# Side-chain replacements in a minibinder against a Big-1 domain-containing protein

A phenylalanine on a β-strand, with a tyrosine and a second phenylalanine nearby, gives this binding site its aromatic character. The target is a Big-1 domain-containing protein from Candidatus Shapirobacteria, possibly a single domain of it, and the binder has 71 residues. All structures and binding outcomes here come from prediction, and none has been measured.

Target sequence: MLCGLVIGLVVSSRSVIFQGKASSTNNNSVSVQNSYLFASPLAAKADGQEKIRLTIFLLDSRGLGISHQKVTINAPSSLQLINTQPTTDDTGKAIFDSSSTVATTYQISASTGNQVLPQKVKITFN

Starting binder: GLKLYEFEFEVKDGRKYNLFNIPEFKSKQQERTILRGILDILKDERDYYSENGKKQIDKIRKEIEKELEQD

Backbone model:
Amino acid sequence: MLCGLVIGLVVSSRSVIFQGKASSTNNNSVSVQNSYLFASPLAAKADGQEKIRLTIFLLDSRGLGISHQKVTINAPSSLQLINTQPTTDDTGKAIFDSSSTVATTYQISASTGNQVLPQKVKITFN
Amino acid sequence: GLKLYEFEFEVKDGRKYNLFNIPEFKSKQQERTILRGILDILKDERDYYSENGKKQIDKIRKEIEKELEQD
């Protein structure tokens, strides 16, 4: 406790400097052109059990992740979706798990707010 | 930067699927952010794959880590 004043100043300065503008005040808007939709794996069994994970990275114009943004997957209703993490975390990542009983190839896109990511991905169930 | 790879990864029942749909990145910062996120995905999903698939995942993780160190 005796060093509390000095430690407090150093801790406050260090925390502010270390956190900078890239932390809790991330007010940049989403750049859907920089954002990315990833699927892994690109194919699975059409048994309604095996999953293809859809991961979305919402990035700002700097290429940095934006947290607390809701993502929606655009796909035909035959694709079964689980909203594993539909809101982006501190790295800008949102996660969905997909499955299907229909042996087909789906073209998947993602949206946030009124914006659609221009990148799409094809996933195959067979 | 990394180019799109067509790697077939073995799942537990022996089937092989391509893992990646990575296009060319638009900037170095975007590339670094997405590659770090992909490392997390590969770590989290590793248990879905066969032992051969896990070895392949570990090889690609090392390649990504090396790419992230070069700049």

In the starting model, the binder's first helix lies across target Tyr36, Phe38, Phe57 and Leu59. Its second strand runs alongside target Pro41 to Ala44, and the loop that follows passes over the aromatic residues. Each variant is compared with its parent, the best design up to that point. Replacements always refer to the binder.

## 1. R61K

R61K is predicted to leave the stability of the complex about the same. Position 61 lies in the binder's second helix, where neither arginine nor lysine makes a lasting contact with the target, and the exchange preserves the positive charge. Binder Tyr48 newly touches target Pro41, without evident benefit. The parent is retained.

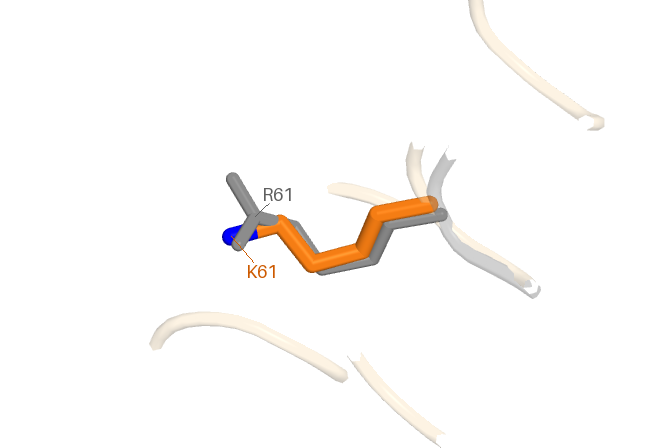
R61K, with no target residue near enough to draw; close-ups show the old side chain in gray, the new one in orange and target residues in blue. Throughout, dashed lines are the polar contacts of just the one model drawn; the text counts only contacts that most of the models share.

## 2. K26R

The predicted stability is essentially unchanged by K26R. In the binder's loop, Lys26 hydrogen-bonds to the backbone of target Gln33. Arginine keeps that bond and also rests against target Gln33 and Asn34. Either long, basic side chain appears adequate here, and the replacement is not carried forward.

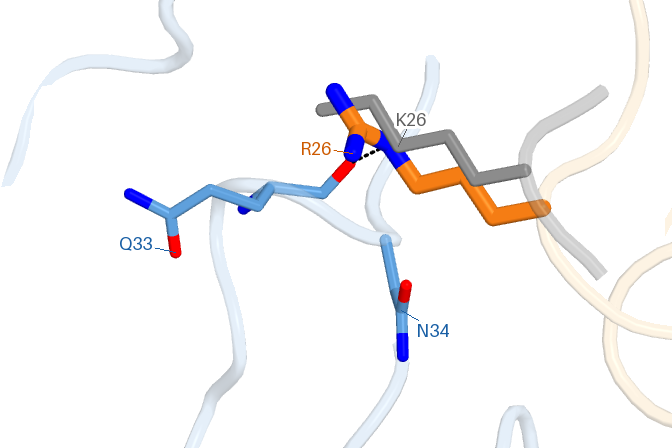
K26R beside target Gln33 and Asn34.

## 3. T33L

T33L is predicted to destabilize the complex severely. Binder Thr33, in the first helix, sits against target Leu59 and hydrogen-bonds to the backbone of target Gly63. The variant cannot be placed reliably on the target, so its contacts are unknown. Leucine is larger and has no hydroxyl, which suggests that this spot needs a small side chain able to bond to the target's loop.

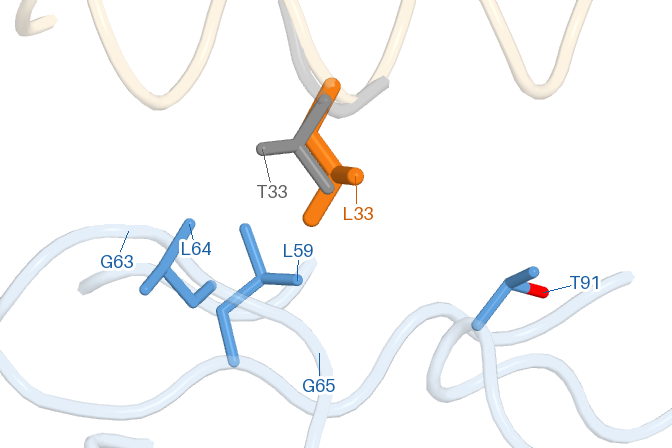
T33L laid onto the parent's pose, near target Leu59, Gly63, Leu64 and Gly65.

## 4. Y17M+I34T+I38F

Together, Y17M+I34T+I38F are predicted to destabilize the complex. In the parent, Tyr17 of the second strand covers target Pro41, Ala43 and Ala44. In the first helix, Ile34 meets target Tyr36, Phe57 and Leu59, while Ile38 meets target Phe38.

The variant yields no dependable binding arrangement. Removing a ring, adding a hydroxyl among hydrophobic groups and enlarging a helix side chain could each be costly, but their effects cannot be separated.

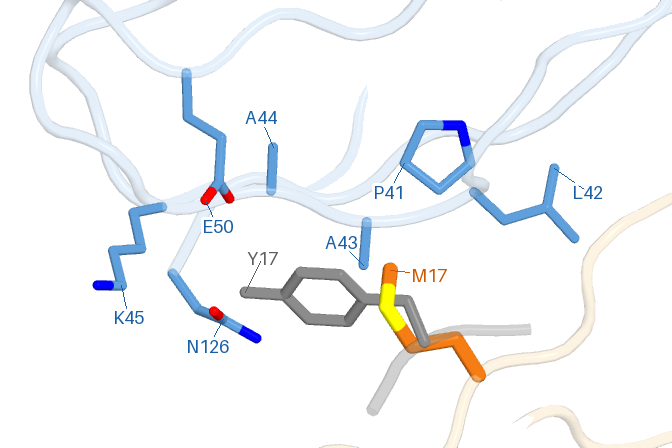
The Y17M replacement, with target Pro41 through Lys45 and Glu50.

## 5. I41T

A less stable complex is predicted for I41T. Binder Ile41, in the first helix, lies against target Phe38, Thr55 and Phe57, whereas threonine only grazes Phe38. Binder Asn21 also loses its hydrogen bonds to the backbone of target Leu37 and Ala39, and its contact with target Val121. The smaller, more polar side chain probably leaves the aromatic surface poorly covered, and the parent keeps Ile41.

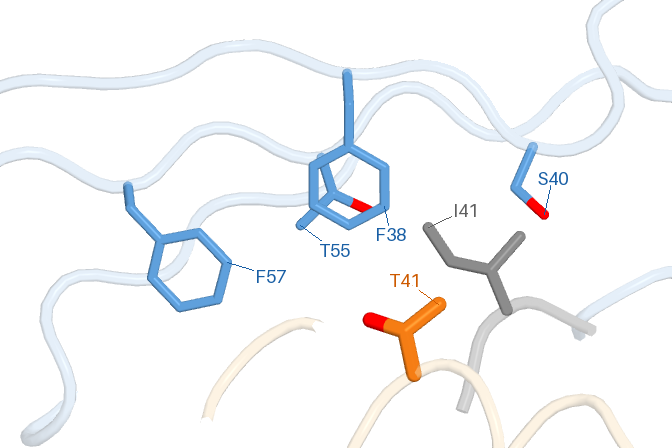
I41T facing target Phe38, Ser40, Thr55 and Phe57.

## 6. R15G

R15G is also predicted to destabilize the complex. On the binder's second strand, Arg15 forms a salt bridge with target Glu50 and leans on target Lys45, despite their like charges. Glycine makes no persistent contact, and the bonds from binder Asn21 to target Leu37 and Ala39 again disappear. The cost may come from the missing contacts or from glycine's flexibility in a strand, so this does not establish a need for arginine.

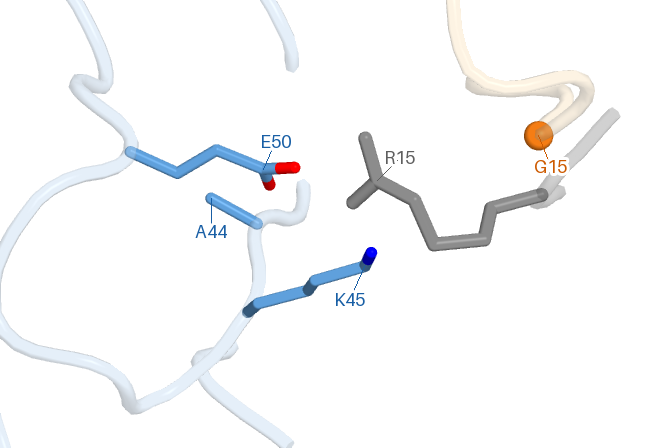
R15G near target Ala44, Lys45 and Glu50.

## 7. I34W

With I34W, the complex is predicted to lose stability. Binder Ile34 touches target Tyr36, Phe57 and Leu59; tryptophan keeps Tyr36 and reaches target Phe38 but gives up the other two. Binder Asn21 loses its bonds to the target backbone, and binder Gln29 leaves target Gly63.

New interactions, including a salt bridge from binder Asp44 to target Lys93, do not compensate. The indole ring is probably too bulky to settle where isoleucine sits.

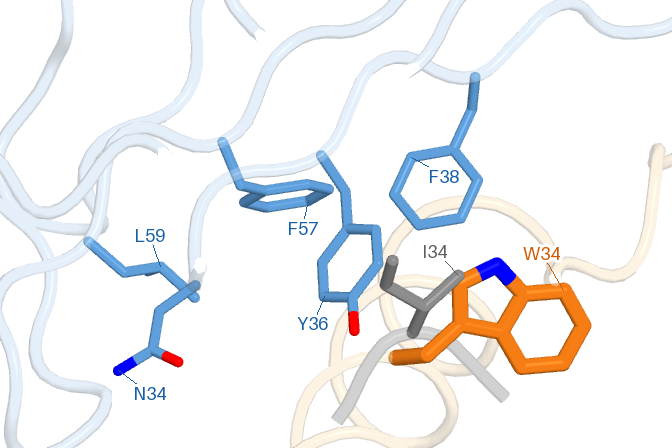
I34W among target Tyr36, Phe38, Phe57 and Leu59.

## 8. Q30L

Q30L is predicted to destabilize the complex. Binder Gln30, early in the first helix, hydrogen-bonds to the backbone of target Asn34 and touches target Leu59. Leucine merely rests against Asn34. The binder moves on the target, separating its Tyr17 from target Ala44 and breaking the bonds of its Asn21. The glutamine amide plausibly helps position the helix in a way a hydrocarbon cannot, and the starting design remains the parent.

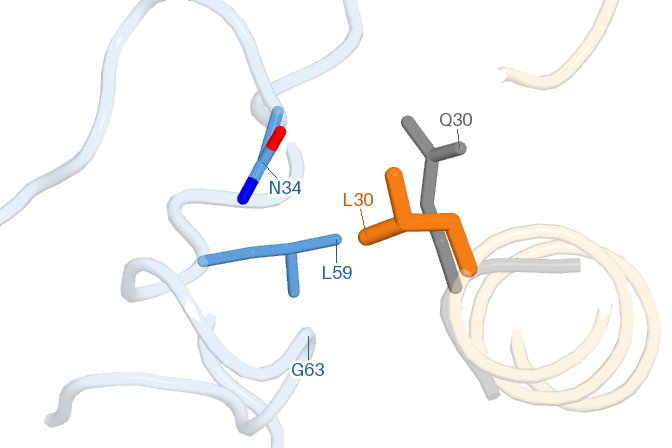
Q30L with target Asn34, Leu59 and Gly63, the old binder overlaid on the new pose.

## 9. R15I+N21D+I34L

The combination R15I+N21D+I34L is predicted to stabilize the complex greatly, and it becomes the parent. Ile15 gives up the arginine's contacts with target Lys45 and Glu50, while binder Lys12 now pairs with Glu50. Binder Asp13 loses its salt bridge to Lys45 but also escapes the like charge of Glu50.

In the loop, Asp21 trades the asparagine's contacts with target Leu37, Phe38, Ala39, Leu42 and Val121 for a backbone hydrogen bond with target Tyr36. Leu34 meets target Tyr36, Phe57 and Leu59, just as isoleucine does. The original contacts at positions 15 and 21 are thus dispensable in this setting, but this variant alone cannot assign the gain to any one replacement.

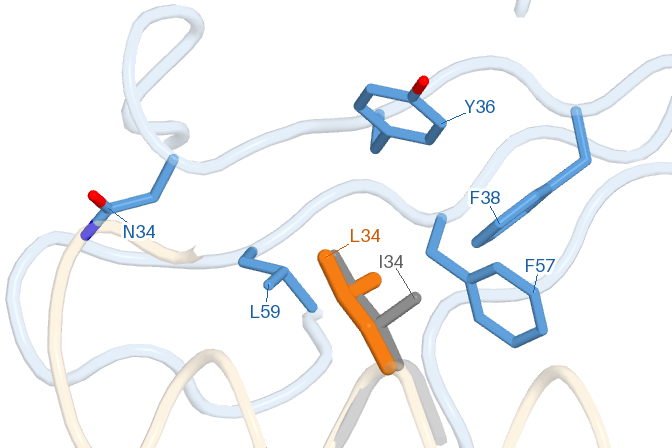
The I34L replacement, surrounded by target Tyr36, Phe38, Phe57 and Leu59.

## 10. L34I

Reverting one position with L34I is predicted to destabilize the complex sharply. Both isomers touch target Tyr36, Phe57 and Leu59. Binder Ile22 and Phe25 gain contact with Tyr36, and binder Gln30 with Leu59, while the salt bridge from binder Lys12 to target Glu50 is lost.

This comparison isolates Leu34 as important, although the contacts do little to explain the size of the effect. Leucine branches farther from the backbone and generally suits a helix better, which may let it fit this surface more closely. Leu34 stays.

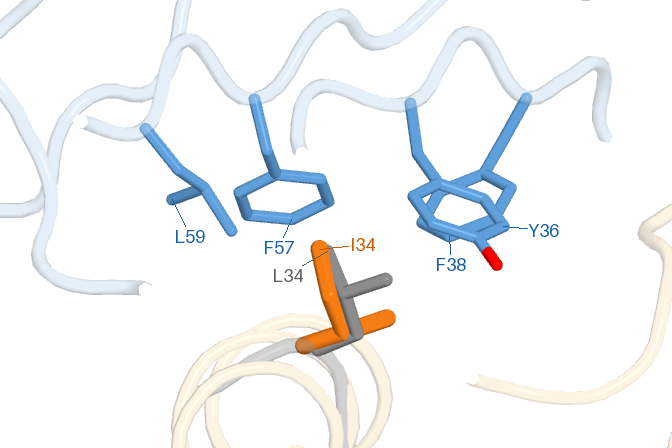
L34I against target Tyr36, Phe38, Phe57 and Leu59.

## 11. F20M

F20M is predicted to stabilize the complex and is carried forward. Phe20, in the binder's loop, contacts target Phe38; methionine keeps that contact and extends to target Ser40, which binder Leu19 releases. Binder Tyr17 also regains target Ala44. A flexible, unbranched side chain may follow this surface better than a rigid ring while still offering Phe38 a nonpolar partner.

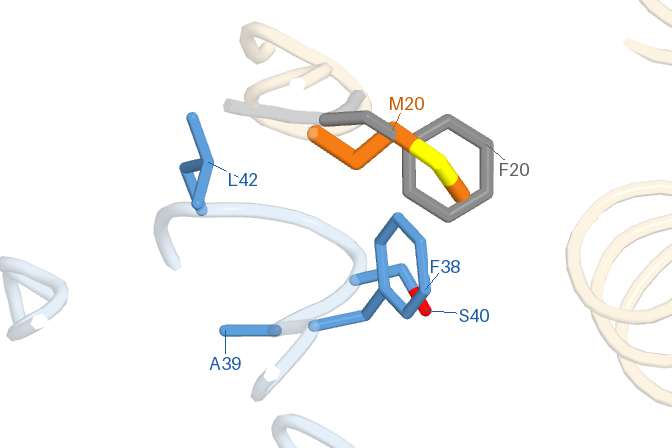
F20M near target Phe38, Ala39, Ser40 and Leu42, the old binder overlaid on the new pose.

## 12. P23V

A large loss of stability is predicted for P23V. Binder Pro23 lies against both target Tyr36 and Phe38, whereas valine reaches only Tyr36. The binder is displaced, and its Tyr17, Met20 and Glu45 lose target Ala44, Ser40 and Arg53, respectively. Proline probably serves both as a compact partner for the aromatic rings and as a restraint on the loop, so the parent keeps it.

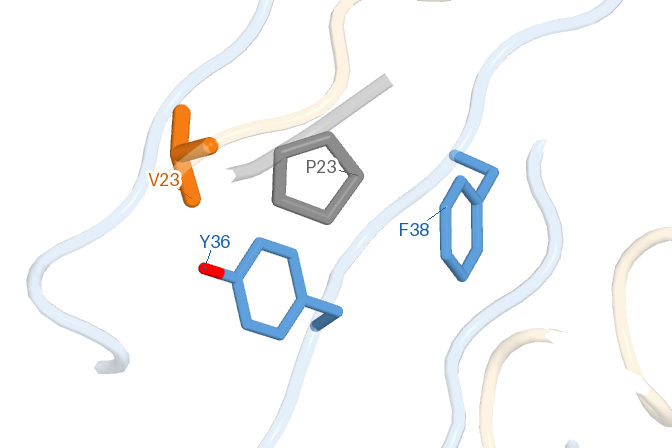
P23V beside target Tyr36 and Phe38.

## 13. L34I

In the parent carrying Met20, L34I is again predicted to destabilize the complex strongly. Binder Leu34 here spans target Tyr36, Phe38, Phe57 and Leu59, while isoleucine loses both phenylalanines. The binder changes position, and its Tyr17, Met20 and Glu45 part from target Pro41, Ser40 and Arg53. The preference for leucine holds in a second background, consistent with a role for side-chain shape.

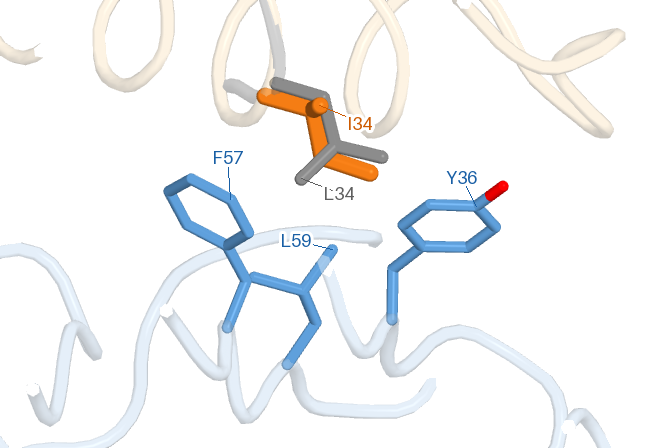
L34I with target Tyr36, Phe57 and Leu59, the old binder overlaid on the new pose.

## 14. F7E+E10L+G14A

F7E+E10L+G14A is predicted to destabilize the complex. Binder positions 7 and 14 are in loops and position 10 is in the first strand; none holds a contact with the target before or after. Nevertheless, the binder sits differently, and its Tyr17 loses target Pro41, Ala43 and Ala44. A change in the binder's own structure may move the second strand, though no single replacement can be held responsible.

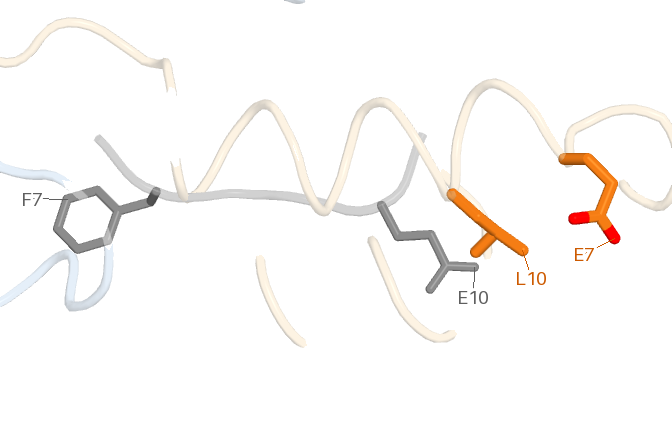
F7E and E10L, the old binder overlaid on the new pose, with no target residue close enough to show.

## 15. F9P+I22L+L34I

The prediction for F9P+I22L+L34I is a far less stable complex. Position 9, in the first strand, has no regular target contact with either residue. In the loop, Leu22 engages target Tyr36 and Phe38, where isoleucine only brushes Tyr36. Ile34 loses Phe38. As the binder shifts, its Tyr17 leaves target Pro41 and Ala44, and its Asn18 loses a backbone-to-backbone hydrogen bond with target Leu42.

L34I alone is predicted to be very costly, so the other replacements cannot be judged, although proline commonly disrupts strands.

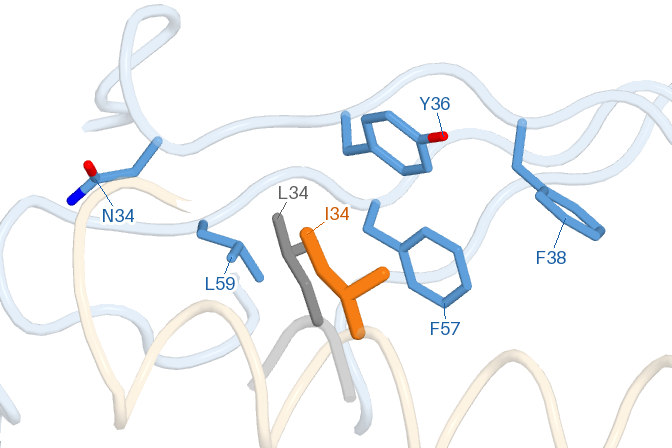
The L34I replacement among target Asn34, Tyr36, Phe38, Phe57 and Leu59.

## 16. E6D+D44E+Y48N

E6D+D44E+Y48N is predicted to make little difference to stability. Binder positions 6, in a loop, and 48, in the first helix, have no lasting target contact in either design. Asp44, in the same helix, skims target Arg53 and Lys93, and glutamate engages neither. Binder Tyr17 loses target Pro41 and binder Met20 loses target Ser40, so those contacts are not decisive by themselves. The parent is retained.

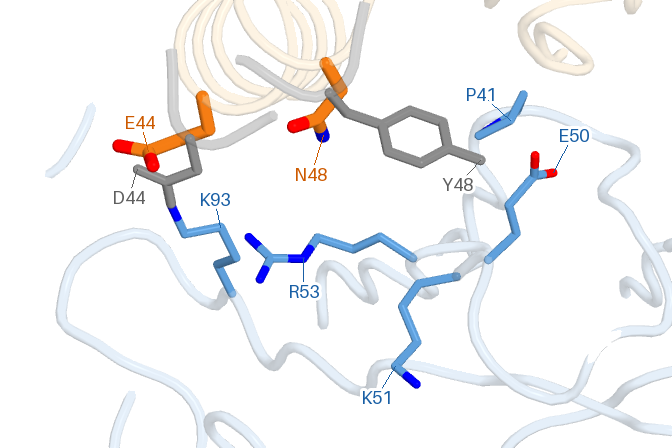
D44E and Y48N, with target Pro41, Glu50, Arg53 and Lys93.

## The resulting design

The best design is variant 11, which carries R15I+F20M+N21D+I34L. It is predicted to form a much more stable complex than the starting binder, and its interface is modelled with confidence.

Final binder: GLKLYEFEFEVKDGIKYNLMDIPEFKSKQQERTLLRGILDILKDERDYYSENGKKQIDKIRKEIEKELEQD

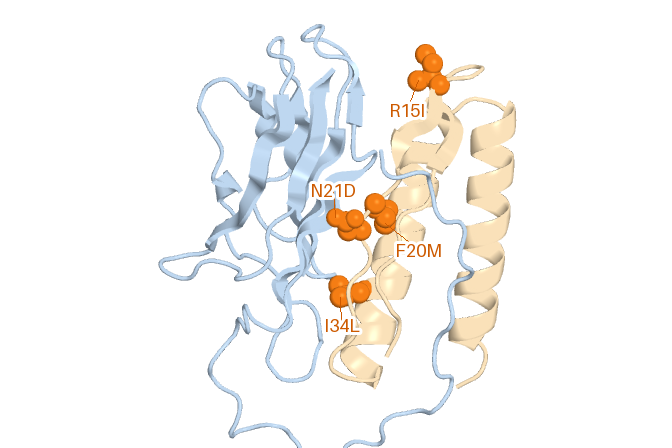
The final complex, with the target in pale blue, the binder in pale orange and the side chains that differ from the start as orange spheres.

## What the target favors

The predictions favor close, nonpolar coverage of target Tyr36, Phe38, Thr55, Phe57 and Leu59. Binder position 34 is central and prefers leucine. Ile41 extends the coverage along the helix, as does Ile38, which is never varied alone. From the loop, flexible Met20 and rigid Pro23 meet target Phe38.

At the edge of this patch, the predictions favor side chains that hydrogen-bond to the target's backbone: binder Gln30 to Asn34, and binder Thr33 to Gly63. Binder Tyr17 over target Pro41, Ala43 and Ala44, the backbone bond from binder Asn18 to target Leu42, and the bond from binder Glu45 to target Ser40 complete the modelled interface, though none is tested in isolation.

The choices to avoid are isoleucine or tryptophan at binder position 34, leucine at 30 or 33, threonine at 41, valine at 23 and glycine at 15. Conservative exchanges at 26 and 61 appear tolerated, but replacements away from the interface can still lower the predicted stability.